# Design review: an antibody Fv against cardiac myosin-binding protein C

The starting design was an antibody Fv modelled against an Ig-like C2-type domain of human cardiac myosin-binding protein C. None of these binders was made or assayed, so every structure and binding effect is a prediction.

Target sequence: PIGLFVMRPQDGEVTVGGSITFSARVAGASLLKPPVVKWFKGKWVDLSSKVGQHLQLHDSYDRASKVYLFELHITDAQPAFTGSYRCEVSTKDKFDCSNFNLTV

Starting design: VH: EVQLVESGGGLVQPGGSLRLSCAASGFTVSDYYMNWVRQAPGKGLEWVGQISALFGDTTTHYAESVKGRFTISRDDSKNSLYLQMNSLKTEDTAVYYCARETDFGEPGMDYWGQGTTVTVSS VL: DIVMTQTPLSLSVTPGQPASISCKSSQSLLYSYIDDYLNWVLQKPGQSPQRLIYEVSNRVSGVPDRFSGSGSGTDFTLKISRVEAEDVGVYYCMQDLGFKTFGQGTKLEIK

Structure prediction before any mutation:
């Protein structure tokens, strides 16, 4: 396959004050190191700097399936969180990204 | 309609302090990155610093020339941005602009105020 | 710090003639093979700065199509195909890959 994603994050809707999780899966069987994942809102808002009461990032690895799981968890959602997002994944020599939308 | 109005400029001696205000209307100031940019007389534009937005983030960043002397803050109840300037130097003499910055659509600094003038001289 | 260098610093143009402004950055403005983070800003006499172009070549709504931007990496150009009197002012390139840095500005005058 050309890309890095086994499963891409999907568009989501949540009510104000609600919670939602976006997920991405990346095959790990052929990787020497874990892939690096970055989550963005819009063009350049790096979400790693926004971790706190509204936003958490979680990584895990399923040893049986050899698949990495990356999650963006949003809580107490606000209308200003509506918009375009993307998940960027990089390995030693490859880069891929997936866009998705949140509607609050 | 989006508007930004700076105020609080004036004449101050070196070593003094001054607080600039930027009143925002037509949008919620905490939803956008907000920047301060200055322009010395007859000179070009120089970025001063910014305050972050979204997800409860209030992190600030500053140009090296003002780090430790200037502080950016925001008062959400007044929908206003502030620049506290301490230990002022003659080279801080400038017109100070506040500018809103968006992350989508046409990303970048999309609205600028009219500026407020700060003069630092003895 | 990313340093932005503009040439020329001053430009005098006969109305109807083209103008070209060069901007060079001290390091690549290209983010992960996606976009170059280069903007063009105009300050007309007596006015606050206003944005013209974002991401190298995208005109902001309301900017006439005689303005065009080009370039990649470290070398960028703003062109005005036919200069008009209303185009006078100072043009700045500005990077926003690492916070913000402006070029020195290019003053455009009518000859």
């Amino acid at each position: 396959p050309i890309g890095l994603f086994v499963m891409r994050p999907q568009d989501g809707e949540v009510t104000v004050g609600g919670s939602i999780t976006f997920s991405a899966r990346v095959a790990g069987a052929s990787l020497l190191k874990p892939p690096v994942v970055k989550w963005f809102k819009g063009k350049w808002v790096d979400l790693s700097s926004k971790v706190g009461q509204h936003l958490q990032l979680h990584d895990s690895y399923d040893r049986a399936s050899k698949v990495y799981l990356f999650e963006l968890h949003i809580t107490d959602a606000q209308p200003a969180f509506t918009g375009s997002y993307r998940c960027e994944v990089s390995t030693k020599d490859k880069f891929d990204c997936s866009n998705f939308n949140l509607t609050v | 309609e989006v508007q930004l109005v700076e105020s609080g400029g004036g004449l101050v001696q070196p070593g003094g302090s001054l607080r600039l205000s930027c009143a925002a209307s037509g949008f919620t100031v905490s939803d956008y990155y907000m920047n301060w940019v200055r322009q010395a007389p007859g000179k070009g534009l120089e970025w001063v610093g910014q305050i972050s937005a979204l997800f409860g983030d209030t992190t600030t960043h500053y140009a090296e020339s003002v780090k430790g002397r200037f502080t950016i803050s925001r008062d959400d109840s007044k929908n206003s941005l502030y620049l506290q300037m301490n230990s002022l130097k003659t080279e801080d003499t400038a017109v100070y602009y506040c500018a809103r910055e968006t992350d989508f659509g046409e990303p970048g600094m999309d609205y600028w105020g009219q500026g407020t003038t700060v003069t630092v001289s003895s | 710090d990313i340093v932005m260098t503009q040439t020329p610093l001053s430009l005098s143009v006969t109305p109807g003639q083209p103008a070209s402004i060069s901007c060079k950055s001290s390091q690549s403005l290209l983010y992960s093979y996606i976009d170059d983070y280069l903007n063009w800003v105009l300050q007309k006499p007596g006015q606050s700065p206003q944005r013209l172009i974002y991401e190298v070549s995208n005109r902001v709504s309301g900017v006439p199509d005689r303005f065009s931007g080009s370039g990649s990496g470290t070398d960028f150009t703003l062109k005005i195909s036919r200069v008009e009197a209303e185009d006078v002012g100072v043009y700045y390139c500005m990077q926003d890959l690492g916070f913000k840095t402006f070029g020195q500005g290019t003053k455009l005058e009518i000859k």

Binder residues are marked HC (heavy chain) or LC (light chain), and unmarked residues belong to the target. Numbering runs sequentially along each chain.

The heavy chain's second loop placed HC L54 against K41 and A80, HC F55 among L47, K50, H54, L55 and F81, and HC D57 in a salt bridge with K50. HC Y33 and HC D103 lay against W44 and V45. The light chain reached F40, E88 and F95, while LC D35 and LC E55 paired with K43.

## Round 1: HC Y33V

HC Y33, which rested on W44 and V45 and hydrogen-bonded to K50, became valine. The variant scored far below the starting design and had no reliable pose. Valine probably lacked the reach to replace either the ring or its hydroxyl.

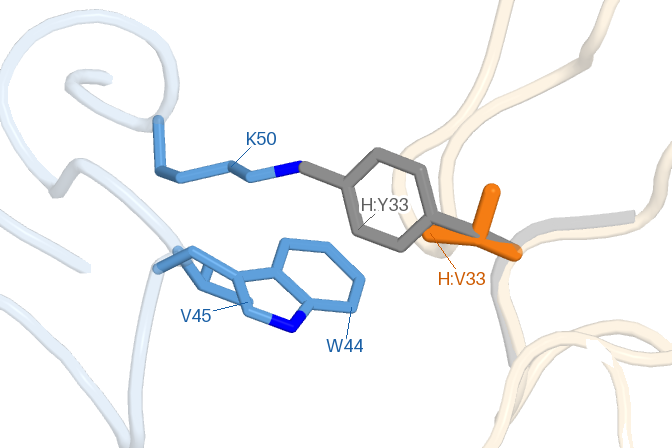
HC Y33V overlaid on the earlier pose near W44, V45 and K50, with the old side chain gray, the new one orange and target residues blue. Each close-up shows one of several predicted models, with close polar atoms joined by dashes; the text counts only contacts that most of the models share.

## Round 2: HC D103W

Tryptophan replaced HC D103, which formed a salt bridge with K41, shared a backbone hydrogen bond with K43 and touched W44 and V45. This was expected to reduce affinity sharply. No dependable placement emerged, and both the lost charge and the added bulk may have contributed.

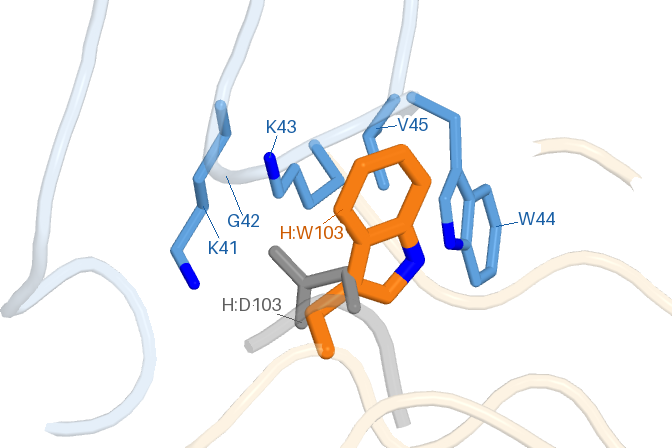
HC D103W overlaid on the earlier pose beside K41, K43, W44 and V45.

## Round 3: HC L54D

HC L54 lay against K41 and A80 and was mutated to aspartate. The result scored far below the incumbent, with its binding mode unresolved. Despite the nearby lysine, this spot seemed to suit a nonpolar group, perhaps because burying a carboxylate is costly.

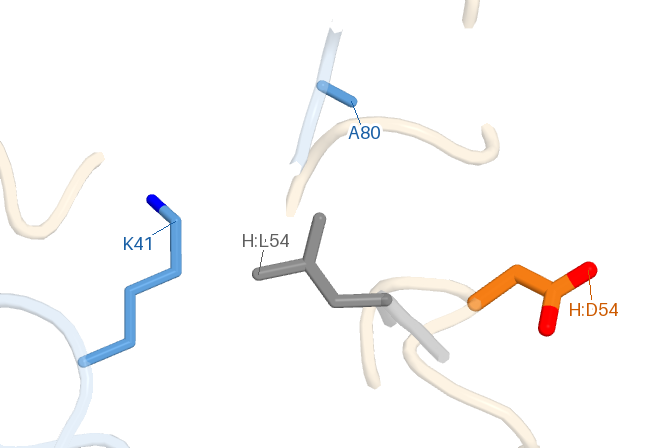
HC L54D overlaid on the earlier pose with K41 and A80.

## Round 4: HC F55L and LC I34F

Leucine replaced HC F55 among L47, K50, H54, L55 and F81, while phenylalanine replaced LC I34, which only grazed E88. A large reduction in affinity was expected, and the complex could not be modelled with confidence. Leucine may have underfilled the pocket, but the two effects were not separated.

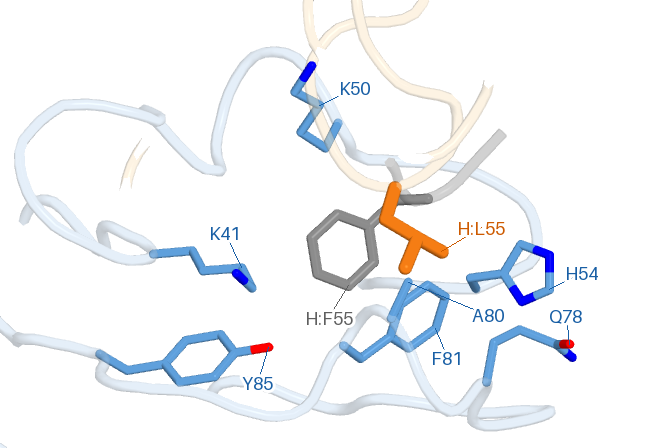
HC F55L overlaid on the earlier pose near K50, H54, F81 and Y85.

## Round 5: LC Y31S

LC Y31 leaned on F40 and E88 and hydrogen-bonded to the latter. With serine there, the design scored far below the incumbent. Its pose was uncertain, but serine's hydroxyl presumably sat too close to the backbone to substitute, and the aromatic surface was gone.

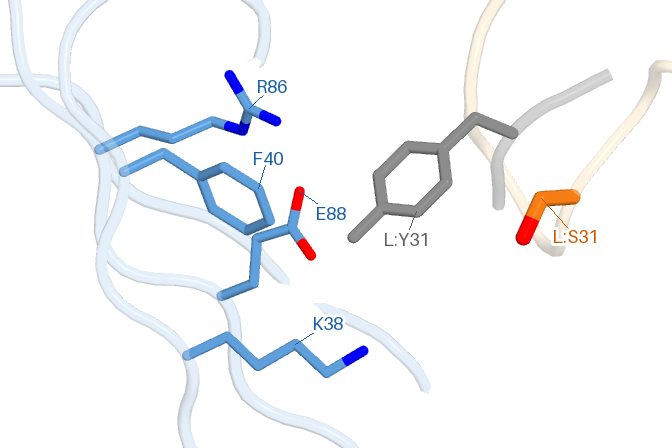
LC Y31S overlaid on the earlier pose near F40, R86 and E88.

## Round 6: HC F55M and LC D35N

Methionine replaced the HC F55 ring in its pocket, and asparagine replaced LC D35, a salt-bridge partner of K43. Together they were expected to reduce affinity greatly. No convincing pose remained to show whether the missing ring, the missing charge or both were responsible.

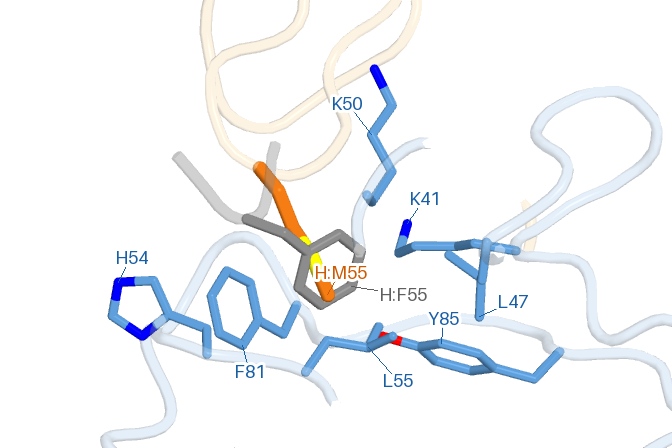
HC F55M with L47, K50, H54, L55 and F81.

## Round 7: HC S52Y

HC S52, in only marginal contact with K50, became tyrosine. This variant scored far above the starting design and became the incumbent.

The new ring packed against V45, plausibly covering nonpolar surface that serine could not reach. Its neighbours also rearranged: HC Y33 left W44 and switched its hydrogen bond from K50 to K41, and HC A53 lost its backbone bond to K50. HC D31 reached P79 and HC F55 reached I74, so the gain may partly reflect a better overall fit.

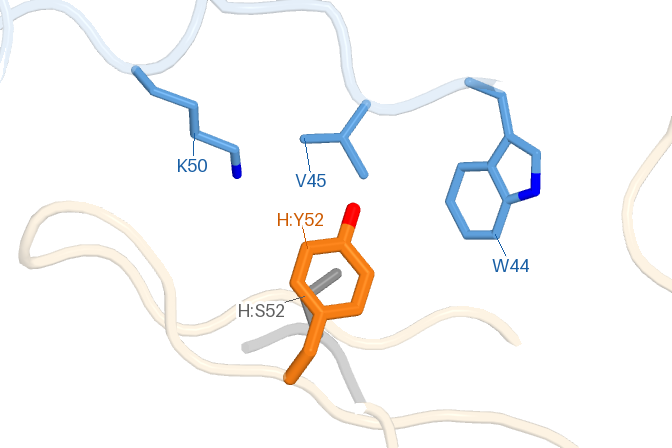
HC S52Y near W44, V45 and K50, with the old binder overlaid on the new pose.

## Round 8: HC Y33F

HC Y33, now touching V45 and hydrogen-bonded to K41, became phenylalanine. The mutation was expected to reduce affinity and was dropped. The ring stayed on V45, HC L54 gained contact there, and LC D96 gained a backbone hydrogen bond to W44. These apparently did not make up for the lost bond to K41.

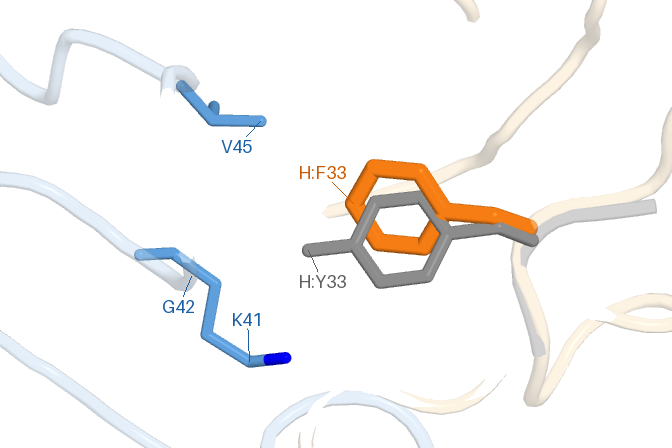
HC Y33F beside K41, G42 and V45.

## Round 9: LC L97K

Lysine replaced LC L97, which only brushed W44. The variant scored about level with the incumbent and was not kept. The lysine found no stable partner, suggesting that little was lost or gained.

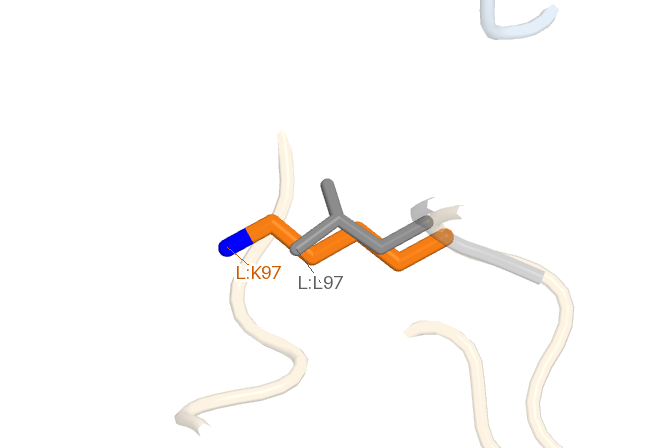
LC L97K, with no target residue close enough to be drawn.

## Round 10: HC D103N

Asparagine replaced HC D103, which by now paired with K41, touched G42 and hydrogen-bonded to the backbones of G42 and S84. The design scored far below the incumbent and lacked a trustworthy pose. Because asparagine is nearly the same size, the negative charge facing K41 was probably what mattered.

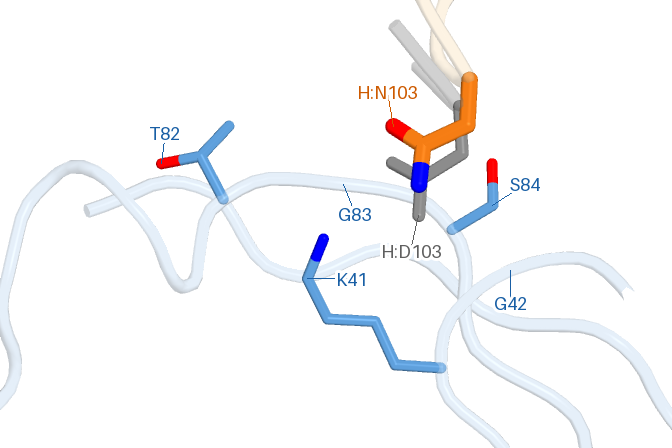
HC D103N with K41, G42 and S84.

## Round 11: HC A53Y

HC A53, which scarcely reached A80, was enlarged to tyrosine. Expected to enhance affinity, the mutation joined HC S52Y in the incumbent.

The tyrosine lay against Q78 and A80 and hydrogen-bonded to Q78, an extension of the interface that likely explained the gain. Elsewhere, HC D103 gained a hydrogen bond to the S84 backbone, LC Y33 met F95 and LC I34 met R86, while HC L54 left A80.

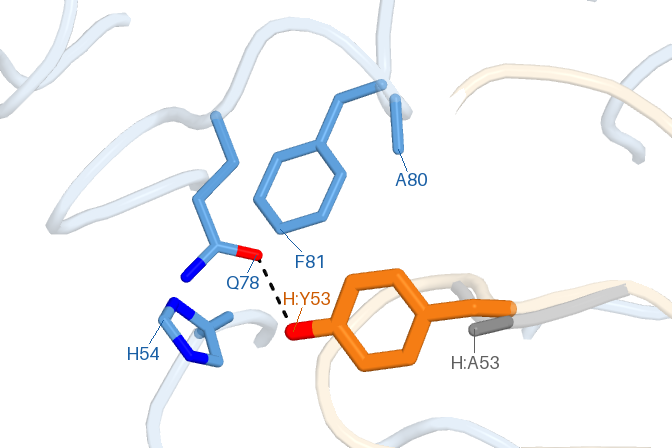
HC A53Y near H54, Q78, A80 and F81.

## Round 12: HC D31E and HC Y52S

Glutamate replaced HC D31, which touched P79 and A80 and bonded to the A80 backbone, while HC Y52, then against W44 and V45, reverted to serine. The pair scored far below the incumbent.

HC E31 kept only its packing against A80, HC S52 made no lasting contact, and HC Y53 lost Q78 and A80. New contacts from HC W47 and HC D103 did not compensate. Round 7 suggests the reversion was costly, although the glutamate's share is unknown.

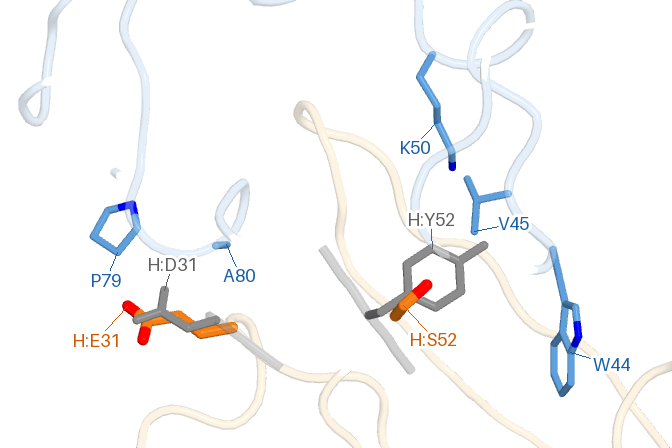
HC D31E and HC Y52S with W44, V45, P79 and A80.

## Round 13: LC E55I

LC E55, by this stage only skimming K43, became isoleucine. A steep reduction in affinity was predicted. Isoleucine made no steady contact, LC Y31 moved from E88 to K43, and LC S32 traded F95 for a hydrogen bond to E88. The glutamate's faint contact does not explain so large a loss, though its charge may have helped orient the light chain.

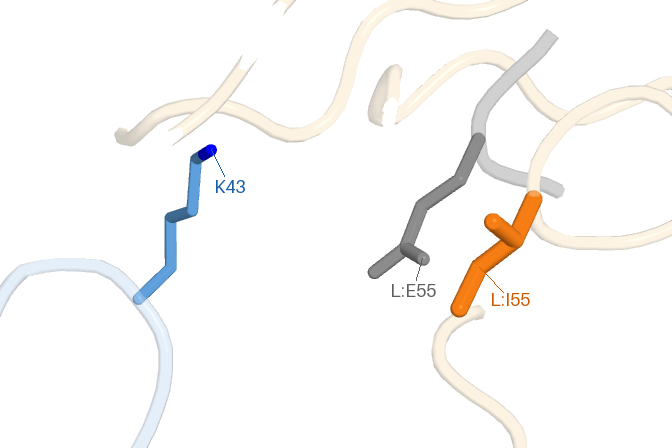
LC E55I beside K43.

## Round 14: HC D57N

HC D57 packed against K50 and formed a salt bridge with it. Substituting asparagine left predicted affinity essentially unchanged, and the incumbent stood. The amide hardly touched K50, while HC L54 gained F81. The salt bridge may have contributed little, or the new packing may have offset its loss.

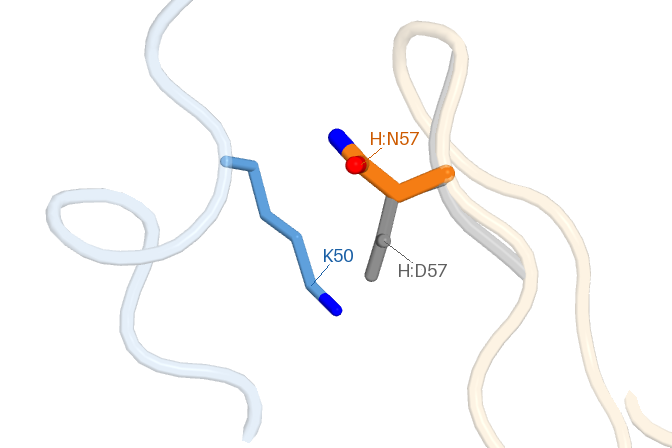
HC D57N beside K50.

## Round 15: HC F55E

Glutamate replaced HC F55, now surrounded by L47, K50, H54, L55, I74, F81 and Y85. This scored far below the incumbent, with no credible pose. A charged group was probably a poor match for this largely hydrophobic pocket, even with K50 nearby.

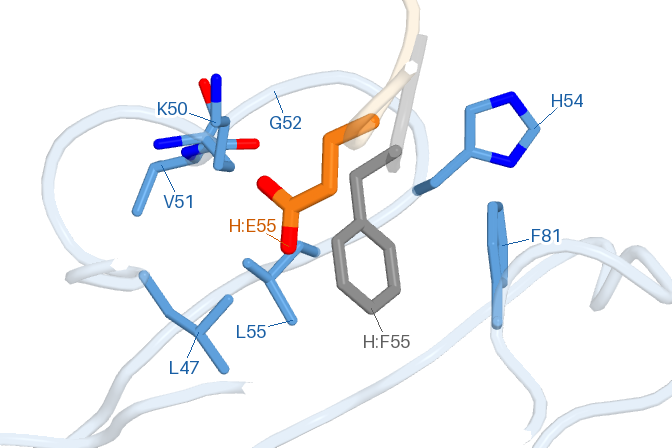
HC F55E overlaid on the earlier pose among L47, K50, H54, L55 and F81.

## Round 16: LC S32R and LC Y37F

LC S32, against F95, became arginine, and LC Y37, against K43, became phenylalanine. The combination scored above the incumbent, and both mutations were carried forward.

LC R32 stayed on F95, while LC F37 touched both K43 and W44. LC Y31 also gained W44, LC D36 made a backbone hydrogen bond to K43, and HC L54 reached F81. In exchange, HC Q50 and HC H61 left W44, and LC I34 left R86. Arginine can stack on aromatic rings, and removing the hydroxyl may have eased packing around W44, but neither mutation was assessed alone.

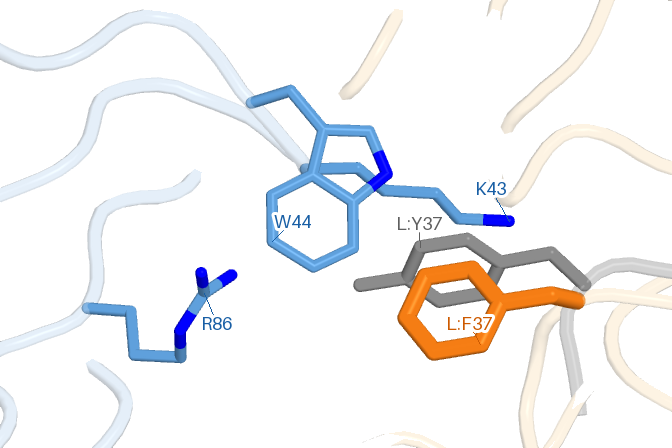
LC Y37F with K43, W44 and R86.

## Round 17: HC F104Y

HC F104 lay across T82, G83 and N101. With tyrosine there, the design scored about the same, so phenylalanine stayed. The ring kept its contacts and the hydroxyl bonded to T103, perhaps merely replacing an equivalent bond to water.

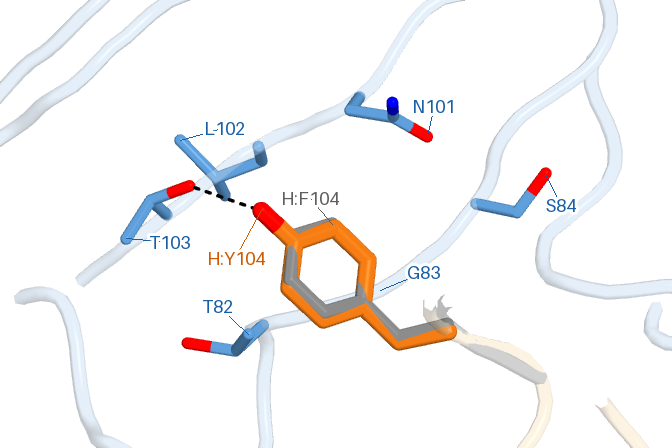
HC F104Y near T82, G83, N101 and T103.

## Round 18: HC F55S and HC D103E

Serine replaced the pocket-filling HC F55, and glutamate replaced HC D103, the partner of K41 and of the G42 and S84 backbones. The pair was expected to reduce affinity severely, and no reliable pose was found. An emptied pocket, an overextended carboxylate or both could account for this.

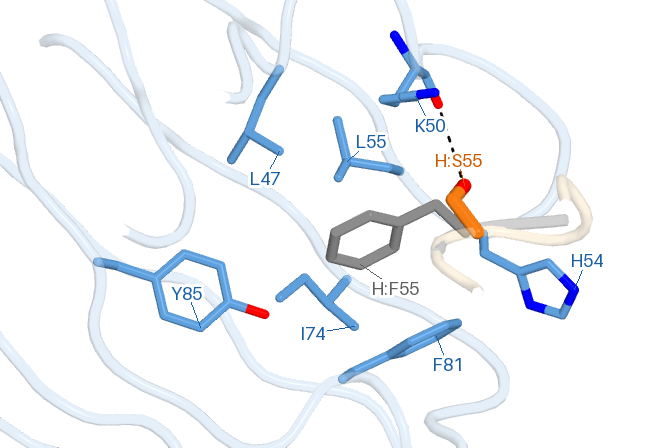
HC F55S among L47, L55, I74, F81 and Y85.

## The resulting design

The best design came from round 16 and carried HC S52Y, HC A53Y, LC S32R and LC Y37F. It scored far above the start, and its interface was predicted with confidence.

Final design: VH: EVQLVESGGGLVQPGGSLRLSCAASGFTVSDYYMNWVRQAPGKGLEWVGQIYYLFGDTTTHYAESVKGRFTISRDDSKNSLYLQMNSLKTEDTAVYYCARETDFGEPGMDYWGQGTTVTVSS VL: DIVMTQTPLSLSVTPGQPASISCKSSQSLLYRYIDDFLNWVLQKPGQSPQRLIYEVSNRVSGVPDRFSGSGSGTDFTLKISRVEAEDVGVYYCMQDLGFKTFGQGTKLEIK

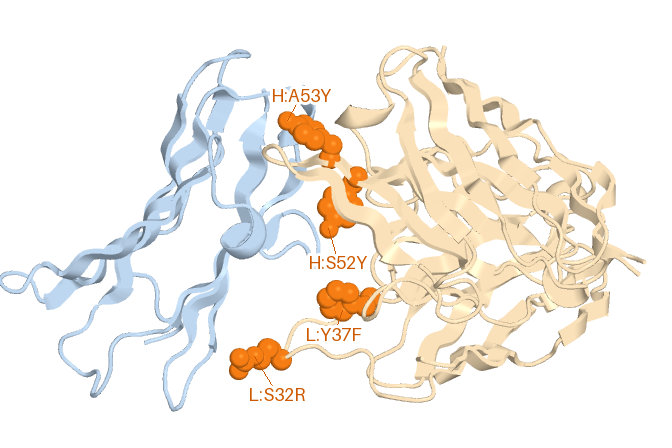
The final complex, with the target pale blue, the binder pale orange and side chains that differ from the start as orange spheres.

## What this target wants from a binder

The predictions favored phenylalanine at HC 55, in the pocket lined by L47, L55, I74, F81 and Y85. Around K41, they favored aspartate at HC 103 for its charge, tyrosine at HC 33 for its hydrogen bond and leucine at HC 54 for packing. Tyrosines at HC 52 and HC 53 added contact with V45 and with Q78 and A80, respectively.

On the light chain, they favored tyrosine at LC 31 facing E88, glutamate at LC 55 near K43, and the combination of LC R32 on F95 with LC F37 on K43 and W44.

The changes to avoid, on these predictions, were acids at HC 54 or HC 55, small residues in place of the tyrosines at HC 33, HC 52 or LC 31, and loss of the charge at HC 103. Every variant that altered HC F55 or HC D103 scored far lower, though several carried a second mutation. HC 57, HC 104 and LC 97 each tolerated the one substitution tried, without a predicted benefit.